# Design review: an antibody Fv against the head-to-tail stopper

Target, the head-to-tail stopper: MIDEAVLPHLVDVLTAGTRTDRYGNEVEDWASPSRQSARAWMQQQTSAEETDQRNAQIGEWTLICNPVDVDGNPLAVTGASRVEWNSSTFEVAGPAGPAWSPEELHHYEVRLRVVEG

Starting Fv, with each chain numbered sequentially: VH: DVQLQESGPSLVKPSQTLSLTCSVTGDSIKIYYLSWIRKFPGNRLEYMGYVNRKGKARYNPSLKSRISITRDTSKNQYYLDLNSVTTEDTATYYCANGQMDYWGQGTLVTVSA VL: DIVLTQSPATLSVTPGNSVSLSCRASQSIYYLLHWYQQKSHESPRLLIKYASLLESGIPSRFRGRGRGTRFRLSINSVETEDFGMYFCQQLFKFPFTFGGGTKLEIK

Every structure and binding outcome here comes from computation, not from experiment.

## 1. Heavy Y50F and light L91R

The variant combining heavy Y50F in CDR-H2 with light L91R in CDR-L3 was predicted to bind far worse than the starting Fv, which remained the working design. Heavy Y50 had hydrogen-bonded to target D3 and rested against D3 and A5, while light L91 had only grazed target I2 and V6. The variant could not be placed reliably on the target. Losing the hydroxyl or putting a charge beside nonpolar side chains could each have been responsible.

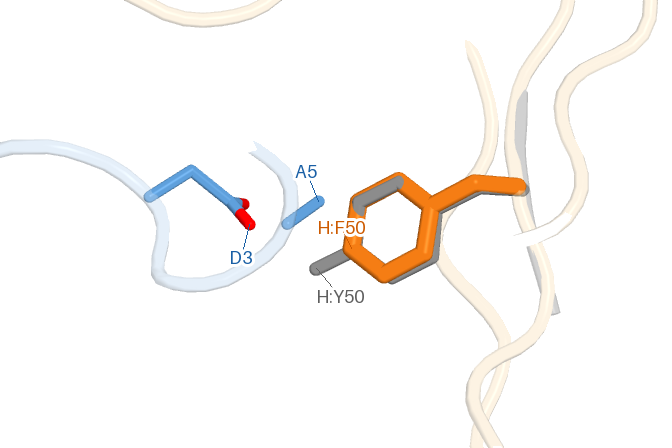
Heavy Y50F, laid onto the earlier design's pose, with the old side chain in gray, the new one in orange and target D3 and A5 in blue. Only one of the repeated predictions is pictured each time, with dashes for its possible hydrogen bonds; only those that persist from model to model count as bonds in the text.

## 2. Heavy G98S

Predicted affinity decreased with heavy G98S in CDR-H3, and the replacement was dropped. The glycine had brushed target A5 and V6. Perhaps the loop had no room for a side chain or needed glycine's flexibility, but the variant's binding mode was too uncertain to tell.

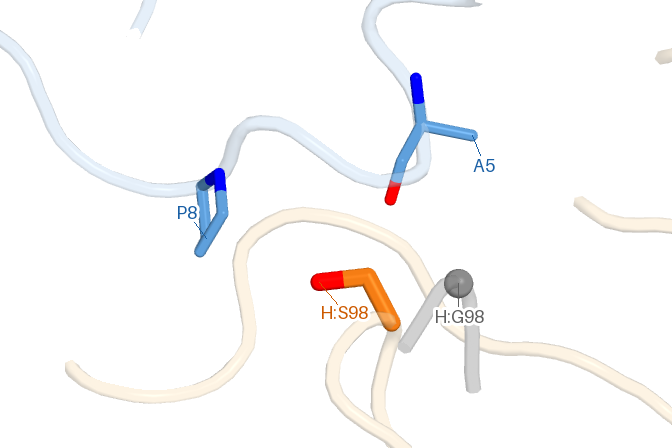
Heavy G98S beside target A5 and P8.

## 3. Light Y30W and F92Y

Together, light Y30W in CDR-L1 and F92Y in CDR-L3 left predicted affinity about the same. Light W30 kept the contacts with target A99, W100 and H107 and reached S101 and H106, but lost the hydrogen bond to the W100 backbone. Light F92 had lain against target S101, H106 and H107, with its backbone hydrogen-bonded to H106; the tyrosine kept only the H106 packing. Light L32 also lost target H107. The broader tryptophan may have offset these losses. Neither replacement was kept.

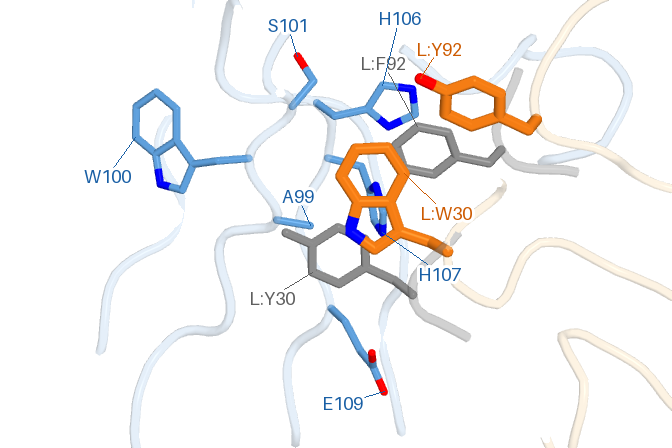
Light Y30W and F92Y with target A99, W100, S101, H106, H107 and E109.

## 4. Heavy Y33D

Heavy Y33D in CDR-H1 sharply decreased predicted affinity and was discarded. The tyrosine had covered target E4 and A5, and no dependable complex emerged without it. Aspartate probably both removed packing surface and brought a repelling charge near target D3 and E4.

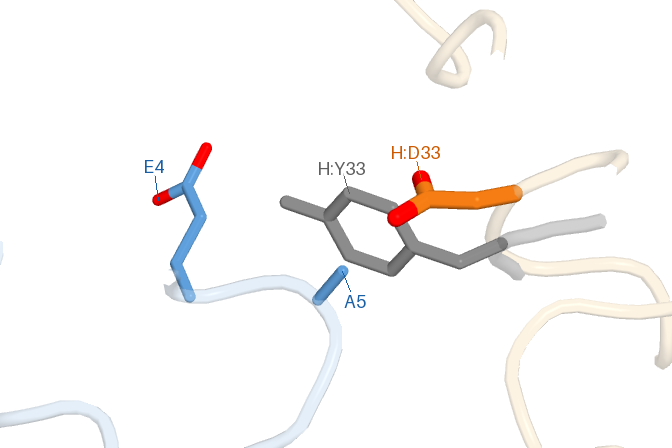
Heavy Y33D next to target E4 and A5.

## 5. Heavy Y50R

With heavy Y50R, the Fv was predicted to bind better, and this variant became the working design. The hydrogen bond to target D3 gave way to a salt bridge, while the contact with A5 remained. Heavy Q99 gained packing and a hydrogen bond to the backbone at target V6, and light F94 met target D3, although light Y30 and L32 lost packing against target W100 and H107, respectively. Arginine likely suited this acidic stretch because it offers both positive charge and hydrogen-bond donors.

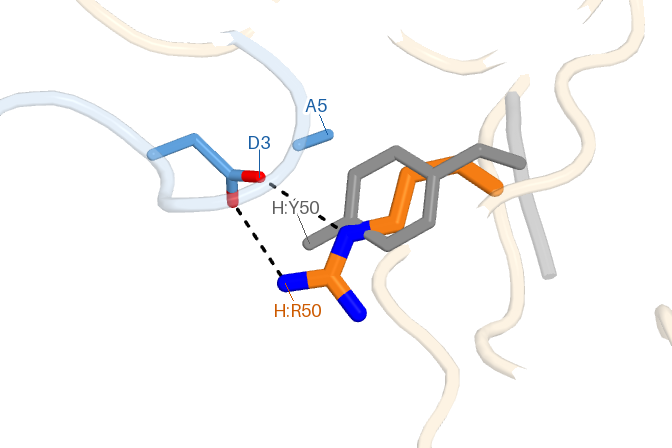
Heavy Y50R with target D3 and A5.

## 6. Light F92W

The light F92W variant was predicted to bind worse, so phenylalanine stayed. Tryptophan still touched target S101 and H106, but lost H107 and the backbone hydrogen bond with H106. Nearby, light Y30 lost its hydrogen bond to target W100 and its contact with E109, and light L32 parted from target I64. The larger ring seems to have disturbed the fit of neighbouring CDR-L1.

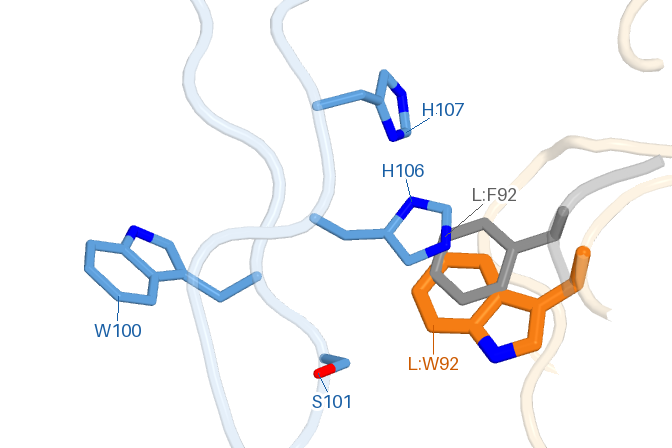
Light F92W among target W100, S101, H106 and H107.

## 7. Light Y50D

A large decrease in predicted affinity followed light Y50D in CDR-L2, which was not retained. The tyrosine had donated a hydrogen bond to the backbone of target V6 and leaned on W41. A short carboxylate is poorly suited to either role, which may explain the result, though the variant gave no trustworthy structure to inspect.

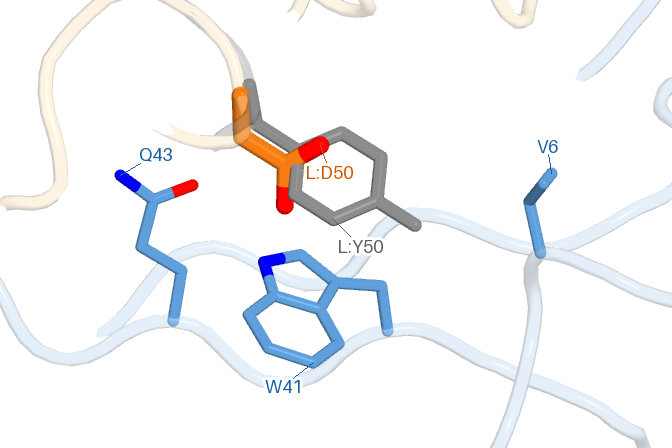
Light Y50D, laid onto the earlier design's pose, with target V6, W41 and Q43.

## 8. Light F92L

Light F92L was predicted to bind far worse than the working design and was set aside. Leucine held only the packing against target H106, giving up S101, H107 and the backbone hydrogen bond. Light Y30 lost its hydrogen bond to target W100, and heavy Q99 and light F94 lost packing against target V6 and D3, respectively. Since both a larger and a smaller side chain fared worse, the site appeared to favor phenylalanine's shape over hydrophobicity alone.

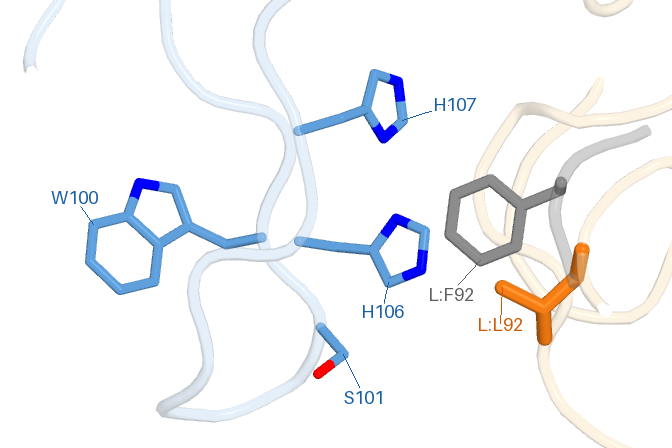
Light F92L with target W100, S101, H106 and H107.

## 9. Heavy Y33L and light Q27E

Pairing heavy Y33L with light Q27E in CDR-L1 greatly decreased predicted affinity, and neither was carried forward. Heavy L33 still met target E4 and A5, while light E27 lost the glutamine's marginal contact with target P102. Heavy R50 gained a salt bridge and heavy N52 a hydrogen bond to target E4, and heavy Y32 reached target P8. However, heavy R50 lost target A5, and heavy Q99 lost its hold on target V6. This mixed exchange does not clearly explain so large a decrease or show which replacement caused it.

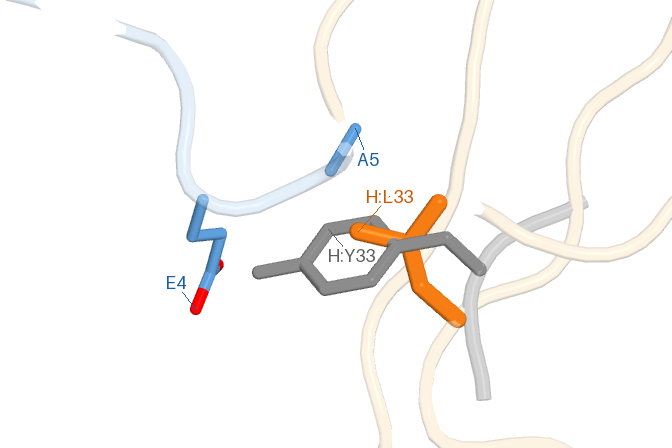
Heavy Y33L beside target E4 and A5.

## 10. Heavy Q99F and light Y31V

Predicted affinity increased with heavy Q99F in CDR-H3 and light Y31V in CDR-L1, and both entered the working design. Heavy F99 gave up the glutamine's hydrogen bond to target V6, kept the V6 and P8 packing, and added W41 and a backbone-to-backbone hydrogen bond with A5. Light V31 touched target E109 as the tyrosine had; light L32 regained target H107, while light Y30 lost target E109. An aromatic ring plausibly suited the nonpolar patch around target P8 and W41, but neither replacement was tested alone.

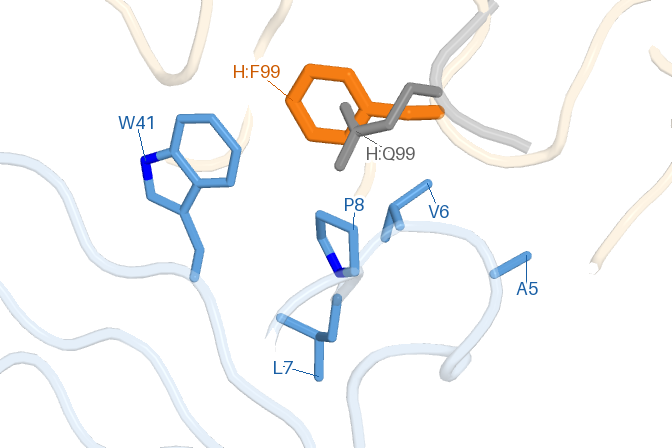
Heavy Q99F with target A5, V6, L7, P8 and W41.

## 11. Light L53F

The variant carrying light L53F in CDR-L2 was predicted to bind better and became the working design. Phenylalanine preserved leucine's contacts with target W41 and Q43 and extended to Q45. The gain probably came from a flat ring covering more of this strand and the adjoining loop.

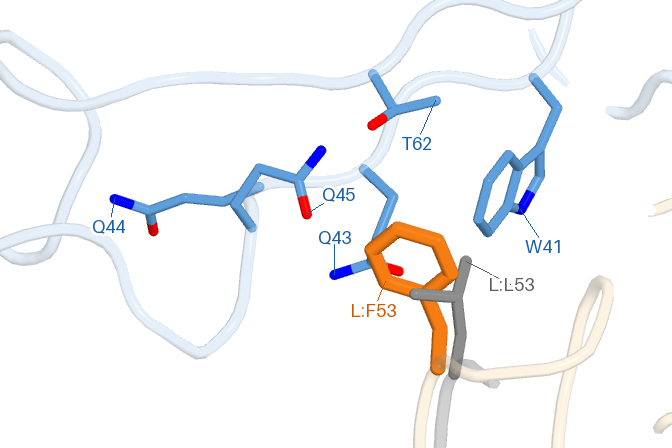
Light L53F alongside target W41, Q43, Q44, Q45 and T62.

## 12. Light F94R

Light F94R in CDR-L3 left predicted affinity essentially unchanged and was not adopted. Arginine kept the packing against target D3 and added a salt bridge to it, but heavy R58 lost its own, suggesting that one charged partner had merely displaced another. Light F53 also gained target T62, while light F92 lost target H107.

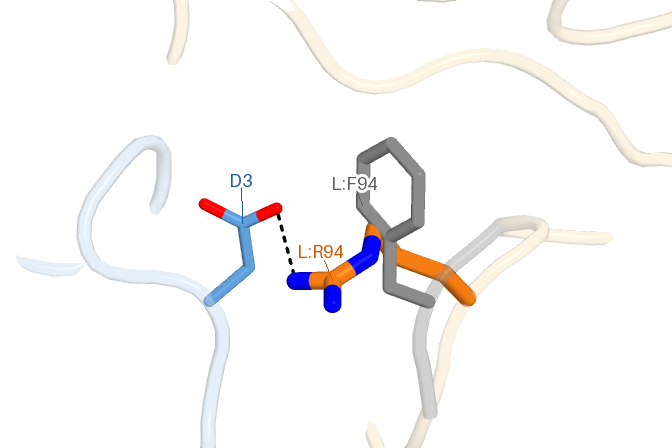
Light F94R next to target D3.

## 13. Heavy R50Y and F99D

Heavy R50Y, a reversion, combined with heavy F99D was predicted to bind worse, so the working design stood. The salt bridge to target D3 became a hydrogen bond again, and heavy D99 retained only target P8, losing A5, V6 and W41. Hydrogen bonds from heavy Y33 to target E4 and from light K49 to target Q43 also disappeared. Both replacements may have contributed, one by undoing an earlier gain and the other by placing charge against a nonpolar patch.

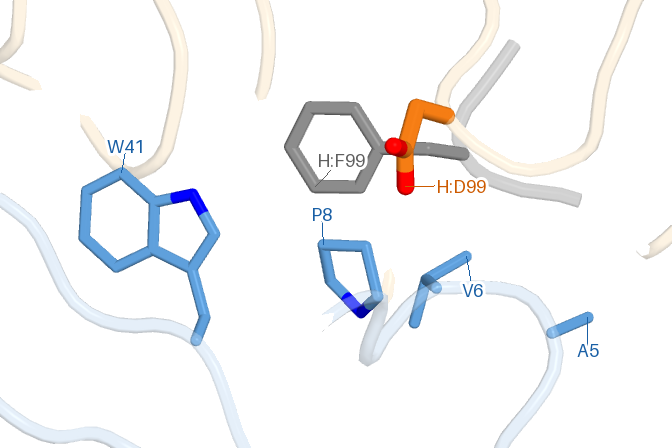
Heavy F99D with target A5, V6, P8 and W41.

## 14. Light F96L

Predicted affinity held roughly steady with light F96L in CDR-L3, and phenylalanine was retained. The ring had contacted target D3 and V6, whereas leucine only skimmed V6. Those contacts apparently contributed little.

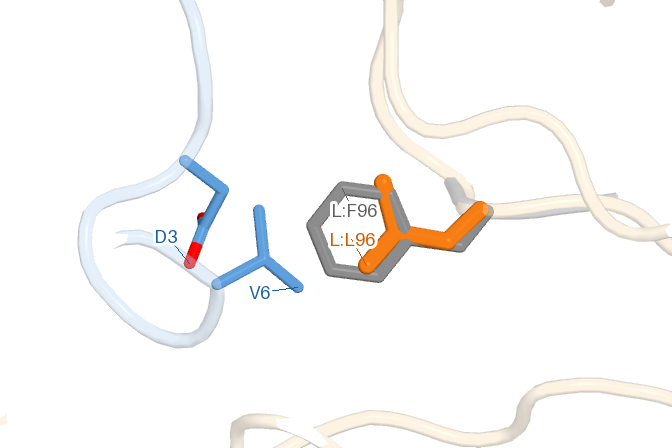
Light F96L near target D3 and V6.

## 15. Heavy R58K

The heavy R58K variant, altered in CDR-H2, was predicted to bind about as well as the working design and did not replace it. Lysine preserved the salt bridge to target D3, although light F94 lost contact with that residue. Positive charge seemed to matter more here than which side chain supplied it.

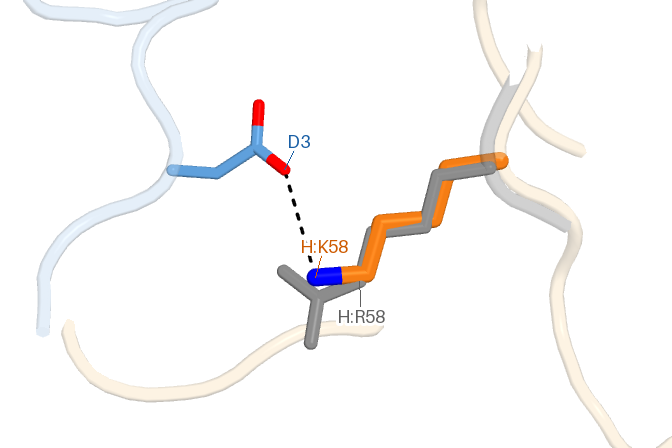
Heavy R58K beside target D3.

## 16. Heavy F99G and light L32Y

With heavy F99G and the CDR-L1 replacement light L32Y, predicted affinity decreased steeply, and both were dropped. Heavy F99 had covered target V6, P8 and W41, and light L32 had nestled among target I2, I64 and H107. No reliable arrangement was found for the variant, so lost packing at the first site and crowding at the second both remained possible causes.

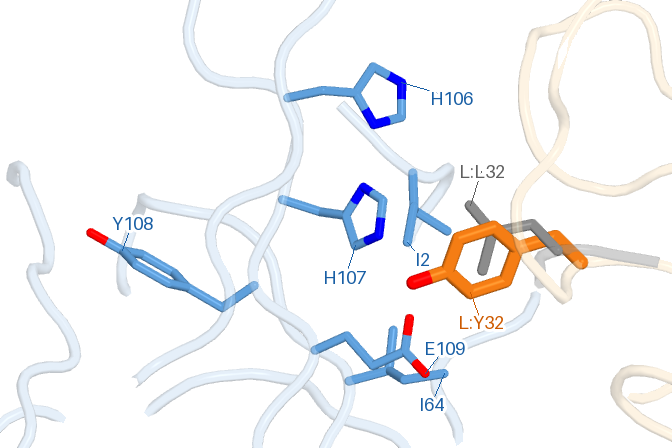
Light L32Y with target I2, I64, H106, H107, Y108 and E109.

## The final design and what the target favors

The best design was variant 11, carrying heavy Y50R and Q99F with light Y31V and L53F. It was predicted to bind far better than the starting Fv, and its interface was modelled with confidence.

Final sequence: VH: DVQLQESGPSLVKPSQTLSLTCSVTGDSIKIYYLSWIRKFPGNRLEYMGRVNRKGKARYNPSLKSRISITRDTSKNQYYLDLNSVTTEDTATYYCANGFMDYWGQGTLVTVSA VL: DIVLTQSPATLSVTPGNSVSLSCRASQSIYVLLHWYQQKSHESPRLLIKYASFLESGIPSRFRGRGRGTRFRLSINSVETEDFGMYFCQQLFKFPFTFGGGTKLEIK

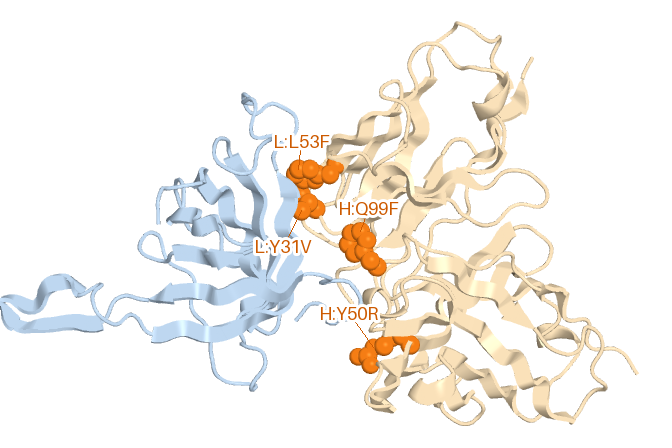
The whole final complex, with the target in pale blue, the binder in pale orange and side chains that differ from the start as orange spheres.

The predictions favored positive charge at target D3, supplied by arginine at heavy 50 and either arginine or lysine at heavy 58. Another arginine at light 94 added no clear benefit. Aromatic side chains carried much of the rest: heavy Y33 on target E4 and A5, light Y50 on target V6 and W41, light F53 along target W41, Q43 and Q45, and light F92 on target S101, H106 and H107. Heavy F99 on target V6, P8 and W41, and the compact light L32 beside target I2 and I64, also appeared suitable, though only paired replacements tested them. Light 96 tolerated leucine.

The predictions argued against aspartate at heavy 33 or light 50, serine in place of heavy G98, and tryptophan or leucine at light 92.